# Fitting a helical minibinder to a Roseovarius Hint domain-containing protein

The site on this target, a Hint domain-containing protein from an unclassified Roseovarius, posed a problem of mixed chemistry. Acidic side chains lay beside aromatic rings and exposed loop backbone, so a binder had to cover nonpolar surface without stranding polar groups away from water.

Target sequence: MLNQKVGELKKKSVVGSNLPQPIEHQETQLAGLLSGTRVATPVGWSPVQTIGVGDEVLTFDCGLQEVTKVDLIRLWDGKGTCPSRFWPLEIPAKALGNRATTHVLPGQNLMIESDAAEALFGDPFTLIPAGATEGLRGVKRTPPEHAYFVVLLHFSQEQVVYSQSGALLFCPAFDDTPPELVTTQTTSYSALPMHEARYLAEHLGDQDSAACTYHPQGFGAAAVPA

Starting minibinder, 83 residues: MPPDDDDDDDRFDPNGRALMEEFRAALEAFESSPPGDNDEDNYRLFRRLQRLIIRLFAANPGSREVIELLAELAERFRRARRR

Here is the predicted structure of the unmutated complex.
């Protein structure tokens, strides 16, 4: 029933909207940009926690876009043992095309660039939930070393932003502007279902490894030795 | 040790300079494409530019020039869609 799902959504303020999984299990998946994540802005790589409503962020498909809403959610205060459900994924350098090791929550959607995605879907860029990669390519849950919170950046339309680590990070929409004012350029992203996202993640190494011999970034590329 | 021997020339390593030239060639091709003739071809060219920028960033992390190129690319694509 639509009314029941709306009621449950009100109770699940932290649930990532990007994961196509059974309702009860996916309602505990966490999303948001960890504090300290640096994203591309007109003034350089800015820590996500310093970004406010009205600030511009460089977006993947729409250039500079203004942030329309920011939510800050403390996930761990640094006391005692961090519950394992709050452990971020550690994504090693080069595991998903990222240049440097990055930490994201399992419910955070990532835009992945790959030859495999181009072969399968006709687009080298595909959005997947980060949790689909757990246990693959060295990706694992790692306890945080200190207190942290997450930042939810919102734009008038769904966007993907650039992080300094090379990860491409999905950000949700929040729009109180009339639709006719924002219809000139519309982006809509759909993350792959978990099983398709896992299939893609399992094959990233094959395509990227096959490309290593001709990869133009041999000195710093994720798939080539240093 | 001297501060920097070739600091002005080391903004991009040789791989980064080759990527920059490839990017500029692709950007010129994108700007020369007639708008509206083939939206799918324009989309694929834009995606190629995005792949080049991401790889250029990987070769030269933290470069403000890369951020400015990303901003310019996105703005030119937005204008090429006639909006």
């Amino acid at each position: 029933m639509l009314n029941q799902k709306v009621g449950e959504l009100k109770k699940k303020s932290v649930v990532g909207s990007n994961l196509p999984q059974p309702i009860e299990h996916q309602e505990t998946q966490l999303a948001g940009l960890l504090s300290g994540t640096r994203v591309a802005t007109p003034v350089g790589w800015s820590p996500v926690q310093t970004i406010g409503v009205g600030d511009e962020v460089l977006t993947f498909d729409c250039g500079l876009q203004e942030v329309t809403k920011v939510d800050l959610i403390r996930l761990w205060d640094g006391k005692g043992t961090c519950p394992s459900r709050f452990w971020p994924l550690e994504i090693p350098a080069k595991a998903l095309g990222n240049r440097a090791t990055t930490h994201v929550l399992p419910g955070q959607n990532l835009m992945i660039e790959s030859d495999a995605a181009e072969a399968l879907f006709g687009d080298p860029f595909t959005l997947i939930p980060a949790g689909a990669t757990e246990g693959l390519r060295g990706v694992k849950r790692t306890p945080p070393e200190h207190a942290y919170f997450v930042v939810l950046l919102h734009f008038s339309q769904e966007q993907v932003v650039y992080s300094q680590s090379g990860a491409l990070l999905f950000c949700p929409a929040f729009d109180d502007t009339p639709p006719e004012l924002v219809t000139t350029q519309t982006t809509s992203y759909s993350a792959l279902p978990m099983h398709e996202a896992r299939y893609l993640a399992e094959h990233l190494g094959d395509q990227d490894s096959a490309a290593c011999t001709y990869h133009p970034q041999g000195f710093g590329a994720a798939a080539v030795p240093a | 040790m001297p501060p920097d021997d070739d600091d002005d020339d080391d903004r991009f390593d040789p791989n980064g300079r080759a990527l920059m030239e490839e990017f500029r060639a692709a950007l010129e091709a994108f700007e020369s494409s007639p708008p509206g003739d083939n939206d799918e071809d324009n989309y694929r060219l834009f995606r190629r530019l995005q792949r080049l920028i991401i790889r250029l960033f990987a070769a030269n992390p933290g470069s403000r020039e890369v951020i400015e190129l990303l901003a310019e690319l996105a703005e030119r694509f937005r204008r090429a869609r006639r909006r």

All structures and binding outcomes here came from prediction, and none was measured.

In the starting model, binder helix 3 directed Arg47 toward target Asp61 and Asp123, and Arg51 toward target Glu113, Asp115 and Glu118. The same helix met target Phe60, Phe125 and Trp45, while helix 4 lay along target Gly44, Trp45, Leu58, Gly63 and Tyr162. Every replacement was made in the binder, and each variant was built from and compared with the running best, initially the starting design.

## Aspartate in place of Arg55, leucine in place of Pro61

Our calculations indicated that these replacements together disfavored complex formation. Arg55 had held no steady contact, and Pro61 had only grazed target Arg99. The variant could not be placed reliably. Aspartate may have been repelled by the acidic surface, or losing proline may have loosened the binder loop, but the effects were not separated.

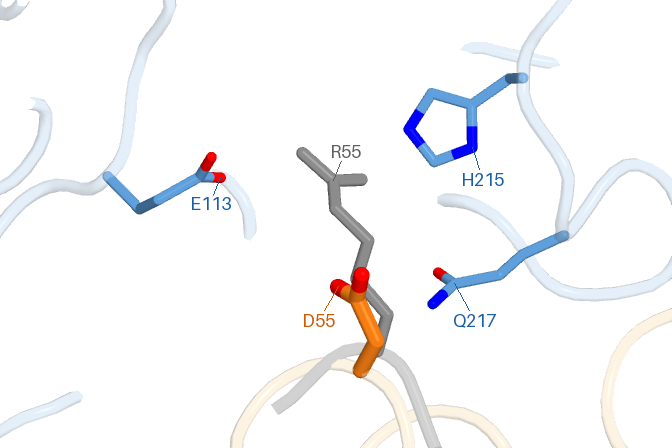
Aspartate in place of Arg55, overlaid on the earlier pose near target Glu113, His215 and Gln217, with the old side chain gray, the new one orange and target residues blue. These views use one predicted model apiece and draw its polar contacts as dashes; the text counts only contacts that most of the models share.

## Tyrosine in place of Arg51

The binder received tyrosine at position 51, and the predicted consequence was impaired binding. Arg51 had formed salt bridges with target Glu113, Asp115 and Glu118 while resting against Pro124 and Phe125. No dependable binding arrangement emerged with tyrosine, plausibly because a neutral ring could not balance that cluster of negative charge.

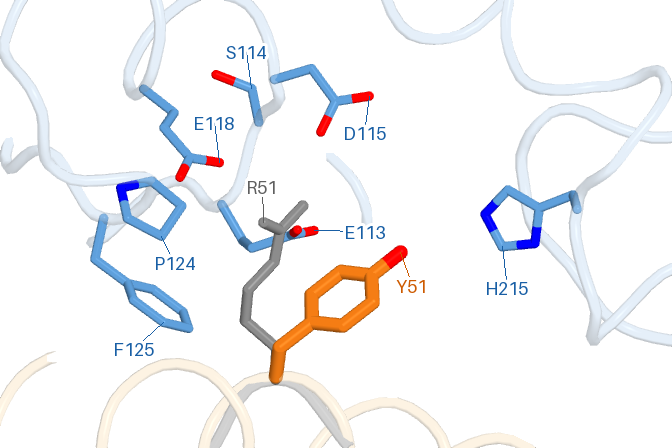
Tyrosine in place of Arg51, overlaid on the earlier pose near target Glu113, Asp115, Glu118 and Phe125.

## Tyrosine in place of Arg47

Tyrosine at position 47 was a likely setback. Arg47 had paired with target Asp61 and Asp123 and lain against Phe60 and Phe125. The variant's placement was uncertain, so no new contacts could be assigned. An aromatic neighbor for those rings apparently could not compensate for the missing charge.

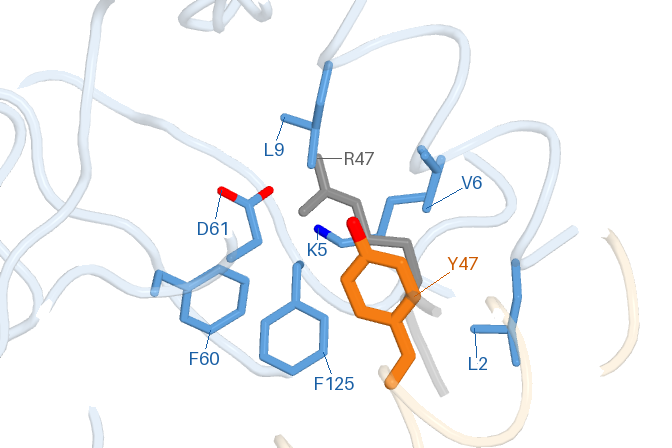
Tyrosine in place of Arg47, with target residues including Phe60, Asp61 and Phe125.

## Isoleucine in place of Ala74

Isoleucine at position 74 was calculated to favor complex formation, and this variant became the running best. Alanine had reached only target Gly63. Isoleucine kept that contact and added target Leu58, which binder Leu70 relinquished. The larger hydrocarbon side chain probably filled the space beside helix 4 more completely.

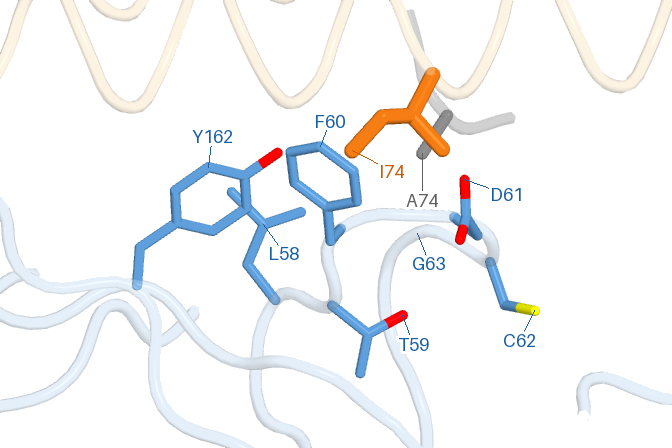
Isoleucine in place of Ala74, near target Leu58, Gly63 and Tyr162.

## Phenylalanine in place of Arg64, alanine in place of Ile74

These replacements had no net effect on predicted binding and were not kept. Arg64 had brushed target Val43 and Gly44, whereas phenylalanine found no steady partner. Alanine lost target Leu58 and scarcely reached Gly63. Elsewhere, binder Arg47 lost its salt bridge to target Asp123, but binder Ile54, Arg55 and Phe57 gained contacts with target Tyr162, Glu113 and Arg99, respectively, perhaps offsetting the losses.

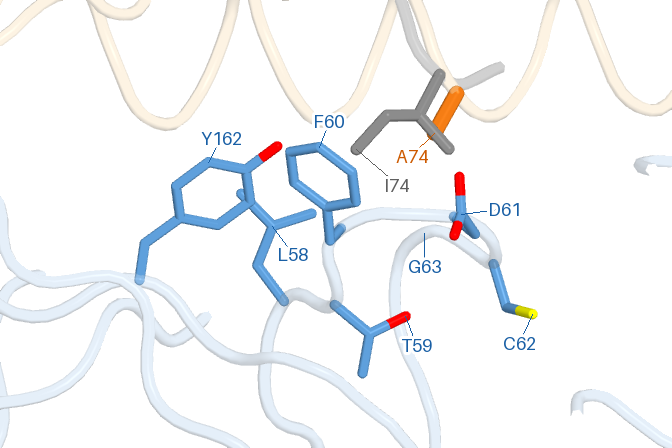
Alanine in place of Ile74, near target Leu58, Cys62 and Gly63.

## Leucine in place of Gly62

Leucine at loop position 62 was likely a wash, and the running best stood. Glycine had made no steady contact, while leucine settled against target Trp45. An aliphatic side chain suits an indole ring, so the contacts did not explain the absence of a gain.

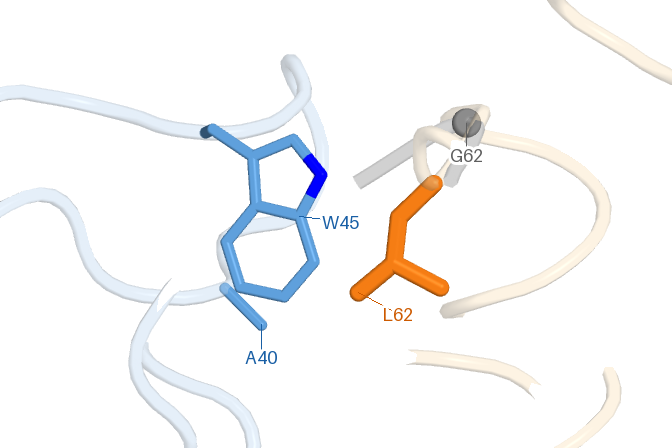
Leucine in place of Gly62 near target Ala40 and Trp45, with the old binder overlaid on the new pose.

## Arginine in place of Gln50, proline in place of Ala71

Our calculations indicated that this pair strongly disfavored complex formation. Gln50 had hydrogen-bonded to the backbone of target Phe60 and nestled against Phe60 and Phe125, while Ala71 had lightly touched target Leu58. No credible pose remained. Proline could have disrupted helix 4, and arginine could have been too long for the glutamine site, so neither could be blamed alone.

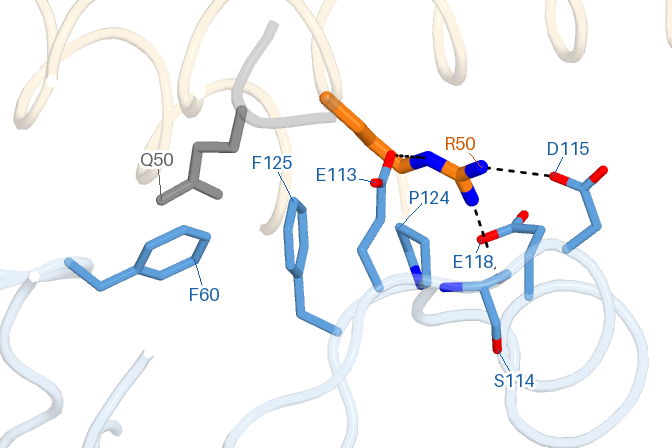
Arginine in place of Gln50, with target residues including Phe60, Glu113 and Phe125.

## Phenylalanine in place of Tyr43, leucine in place of Gly62

With both replacements, predicted binding was enhanced, and both were carried forward. Removing the tyrosine hydroxyl eliminated a hydrogen bond to target Asp123, leaving a glancing contact, while Leu62 again met target Trp45. Because leucine alone had been neutral, the gain seemed to require Phe43, by itself or in combination. The contacts did not reveal why.

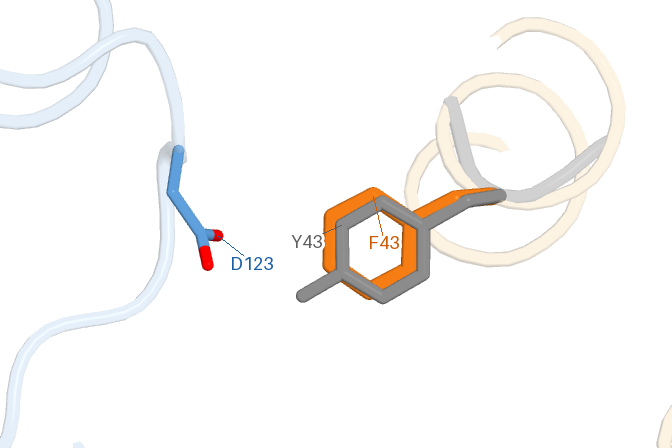
Phenylalanine in place of Tyr43, beside target Asp123.

## Arginine in place of Ala59, threonine in place of Arg64

This pair was a likely improvement and entered the running best. Arg59 just reached target Arg99, where alanine had had no steady partner. Position 64 traded a hydrogen bond to the backbone of target Pro42 for packing against Val43 and Gly44. Binder Ile54 gained target Tyr162, which binder Phe57 left for Ser163 and Gln164. Compact threonine may have fitted the target loop more closely, although its contribution was not isolated.

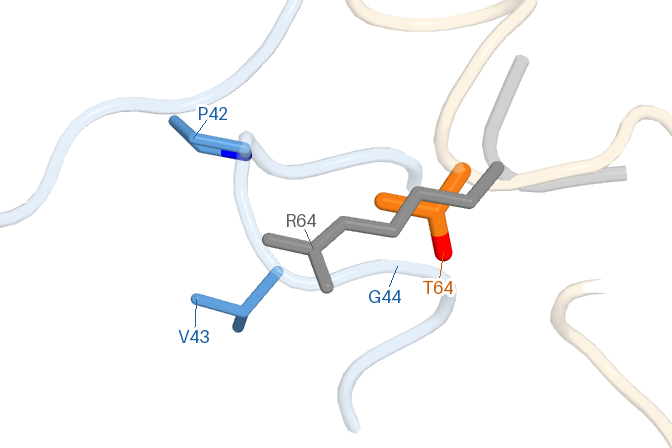
Threonine in place of Arg64, beside target Pro42, Val43 and Gly44.

## Tryptophan in place of Ala58, alanine in place of Ile74

Together, these replacements were computed to disfavor the complex. Ala58 had skimmed target Gly97 and Arg99, while tryptophan pressed against Gly97 and hydrogen-bonded to its backbone. Ile74 had covered target Asp61, Cys62 and Gly63, but alanine retained only Cys62. The binder shifted, separating its Thr64 from target Gly44 and its Ile67 from target Trp45. Losses along helix 4 may have outweighed the new bond.

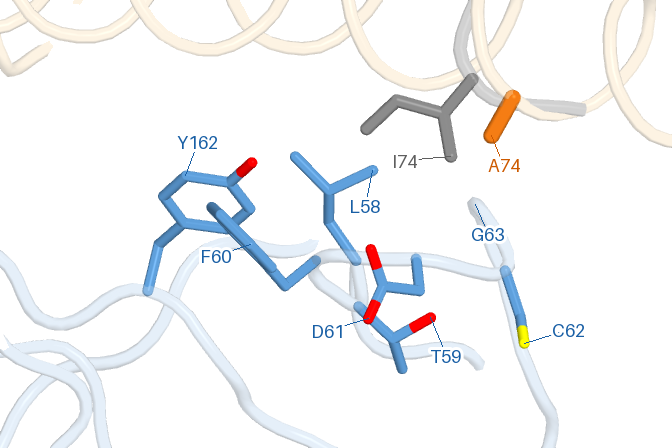
Alanine in place of Ile74, near target Asp61, Cys62 and Gly63.

## Glutamine in place of Ile54, lysine in place of Arg81

Making these replacements left modelled binding about the same, and neither was retained. Ile54 had touched target Phe125, Tyr162 and Leu168. Glutamine gave up Tyr162 but hydrogen-bonded to the backbone of target Gly166, suggesting an even exchange of packing for polar contact. Neither residue at position 81 steadily engaged the target.

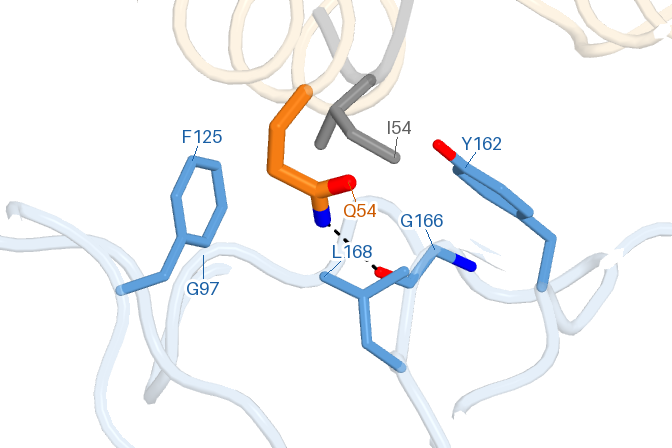
Glutamine in place of Ile54, among target Phe125, Tyr162, Gly166 and Leu168.

## Phenylalanine in place of Gln50

Phenylalanine at position 50 was a predicted setback. Glutamine had hydrogen-bonded to target Asp61 and the Phe60 backbone, whereas the ring kept only the contact with Phe125. The pose moved, and binder Arg47 lost its hold on target Asp61 and Phe125. Despite its aromatic surroundings, this position appeared to need a hydrogen-bonding group of suitable reach.

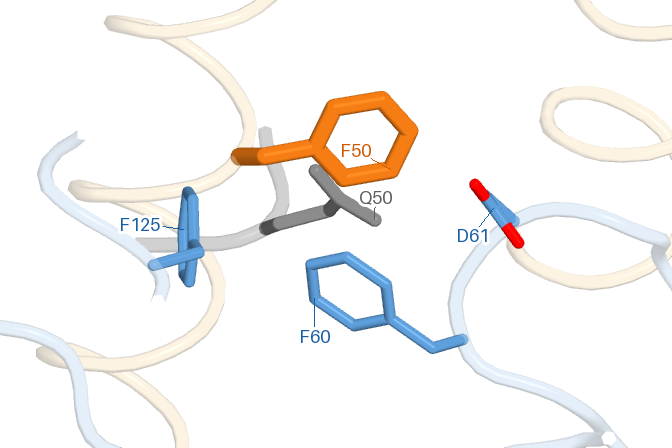
Phenylalanine in place of Gln50, near target Phe60, Asp61 and Phe125.

## Lysine in place of Ile67

Our calculations indicated that lysine at position 67 strongly disfavored complex formation. Isoleucine had fitted against target Ala40, Gly44 and Trp45, but lysine made no lasting contact. The binder moved and lost the backbone hydrogen bond between its Leu62 and target Trp45. The cost of burying a charge on this nonpolar patch was a probable cause.

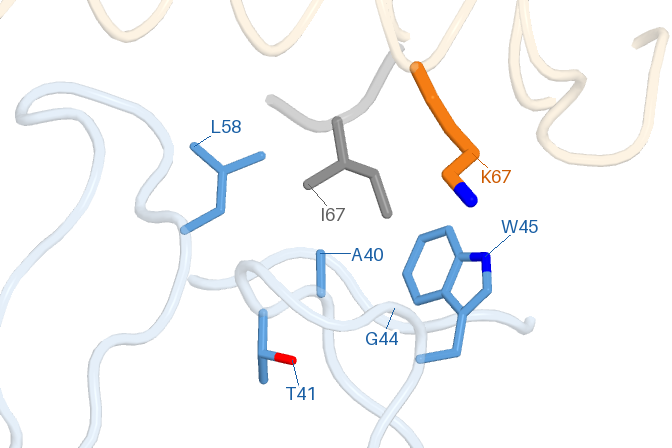
Lysine in place of Ile67, near target Ala40, Gly44, Trp45 and Leu58.

## Histidine in place of Phe57, phenylalanine in place of Ile67

The binder took both replacements with no net effect on computed binding, so the running best was unchanged. Phe57 had contacted target Trp45, Ser163, Gln164 and Gly166. Histidine kept Trp45 and hydrogen-bonded to the Gln164 backbone. Phe67 also kept target Trp45, exchanging Ala40 and Gly44 for Tyr162. Preserving a ring at 57 and a nonpolar group at 67 seemed sufficient.

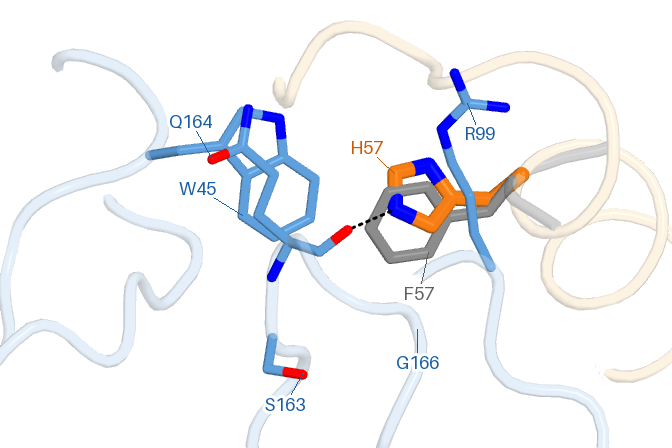
Histidine in place of Phe57, near target Trp45, Ser163, Gln164 and Gly166.

## Threonine in place of Phe57, valine in place of Thr64

This combination was likely a setback. Thr57 only brushed target Trp45 and Tyr162, lacking the broad coverage of the ring. Val64 sat loosely by target Pro42, Val43 and Gly44, where threonine had packed against the latter two. The pose shifted, and a regained contact between binder Leu62 and target Trp45 apparently did not make up for looser packing at both sites.

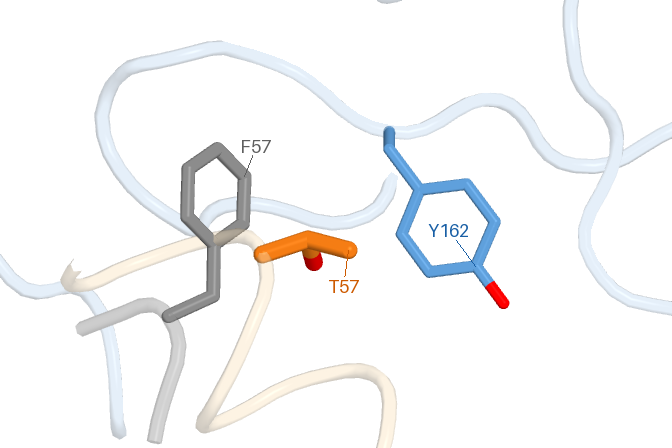
Threonine in place of Phe57 near target Tyr162, with the old binder overlaid on the new pose.

## Methionine in place of Glu68, glutamate in place of Arg78

These replacements were calculated to favor complex formation and joined the running best. Glu68 had hardly reached target Pro42, whereas methionine lay against both Pro42 and Leu64. Position 78 contacted target Cys62 before and after. As the pose adjusted, binder Glu75 met target Gly63 and hydrogen-bonded to the Leu64 backbone, while binder Gln50 lost its bond to target Asp61. Methionine plausibly suited its nonpolar neighbors, though the charge reversal may also have contributed.

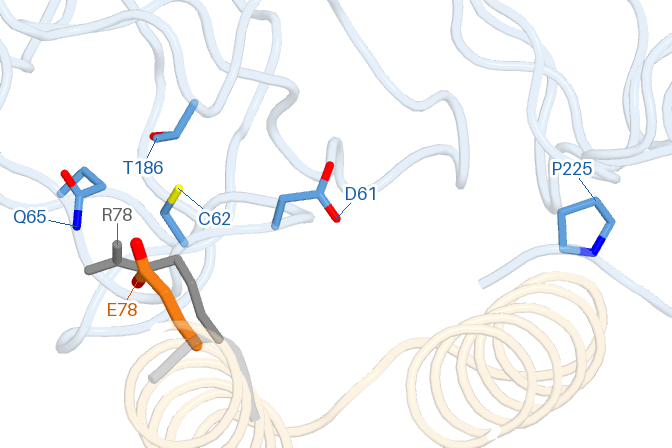
Glutamate in place of Arg78, near target Asp61, Cys62 and Gln65.

## Aspartate in place of Ala58, tyrosine in place of Phe77

A large impairment of predicted binding followed these replacements. Ala58 had lightly touched target Lys94, Gly97 and Arg99, and aspartate grazed only Arg99. Position 77 had no steady target contact in either form. The binder shifted, and its Ile54 lost target Phe60, Tyr162 and Leu168. Aspartate may have destabilized helix 3, or tyrosine may have disturbed the binder's own packing, but the direct contacts explained little.

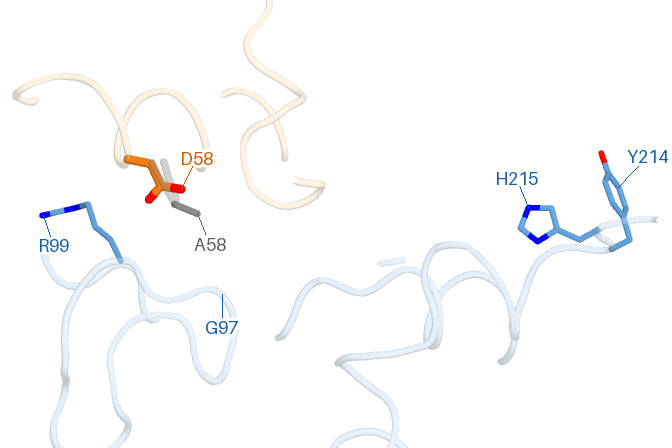
Aspartate in place of Ala58, near target Gly97, Arg99, Tyr214 and His215.

## Glutamate in place of Asp5, valine in place of Ile53

This pair was likely a wash and was not adopted. Neither position held a steady target contact before or after, although the pose moved. Both replacements preserved side-chain character, consistent with the neutral result.

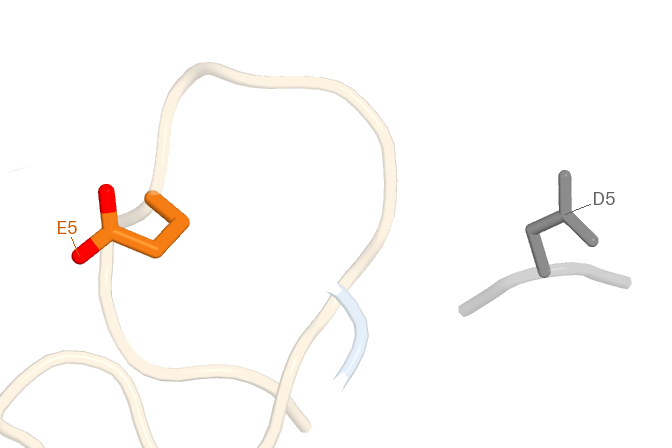
Glutamate in place of Asp5, with the old binder overlaid on the new pose and no target residue close enough to draw.

## The resulting design and the target's preferences

The overall best was the variant that introduced Met68 and Glu78, and it also carried Phe43, Arg59, Leu62, Thr64 and Ile74. Its predicted binding was far better than that of the starting design, and its interface was modelled with confidence.

Final sequence: MPPDDDDDDDRFDPNGRALMEEFRAALEAFESSPPGDNDEDNFRLFRRLQRLIIRLFARNPLSTEVIMLLAELIERFERARRR

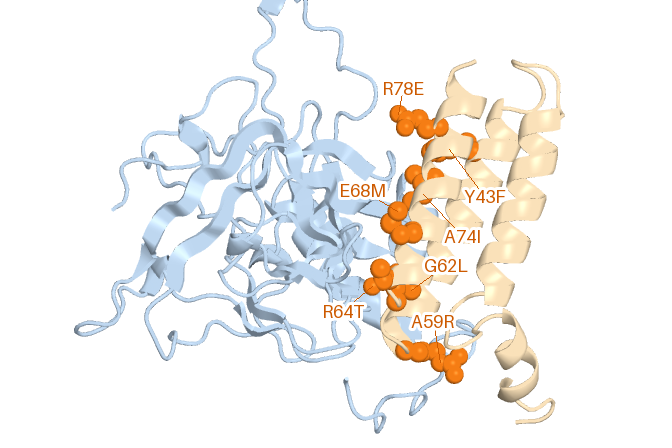
The whole final complex, with the target pale blue, the binder pale orange and side chains that differ from the start as orange spheres.

On binder helix 3, the predictions favored positive charge facing the acidic patch: Arg47 against target Asp61 and Asp123, Arg51 against Glu113, Asp115 and Glu118, and Arg55 against Glu113 and Asp115. They also favored glutamine at 50 to bond with the target Phe60 backbone, and a ring at 57 to cover target Trp45. Position 54 accepted isoleucine or glutamine against target Phe125 and Leu168.

Beyond the backbone bond from binder Leu62 to target Trp45, the predictions favored mostly nonpolar packing along helix 4. This meant a hydrophobic residue at 67 against target Trp45 and isoleucine at 74 near target Gly63. Binder Thr64 by target Gly44 and binder Met68 against target Pro42 and Leu64 were supported only as parts of paired replacements.

The models argued against tyrosine at binder position 47 or 51, phenylalanine at 50 and, especially, lysine at 67. With less certainty about the individual cause, they also disfavored variants carrying aspartate at 55 or 58, threonine at 57, or proline at 71 within helix 4.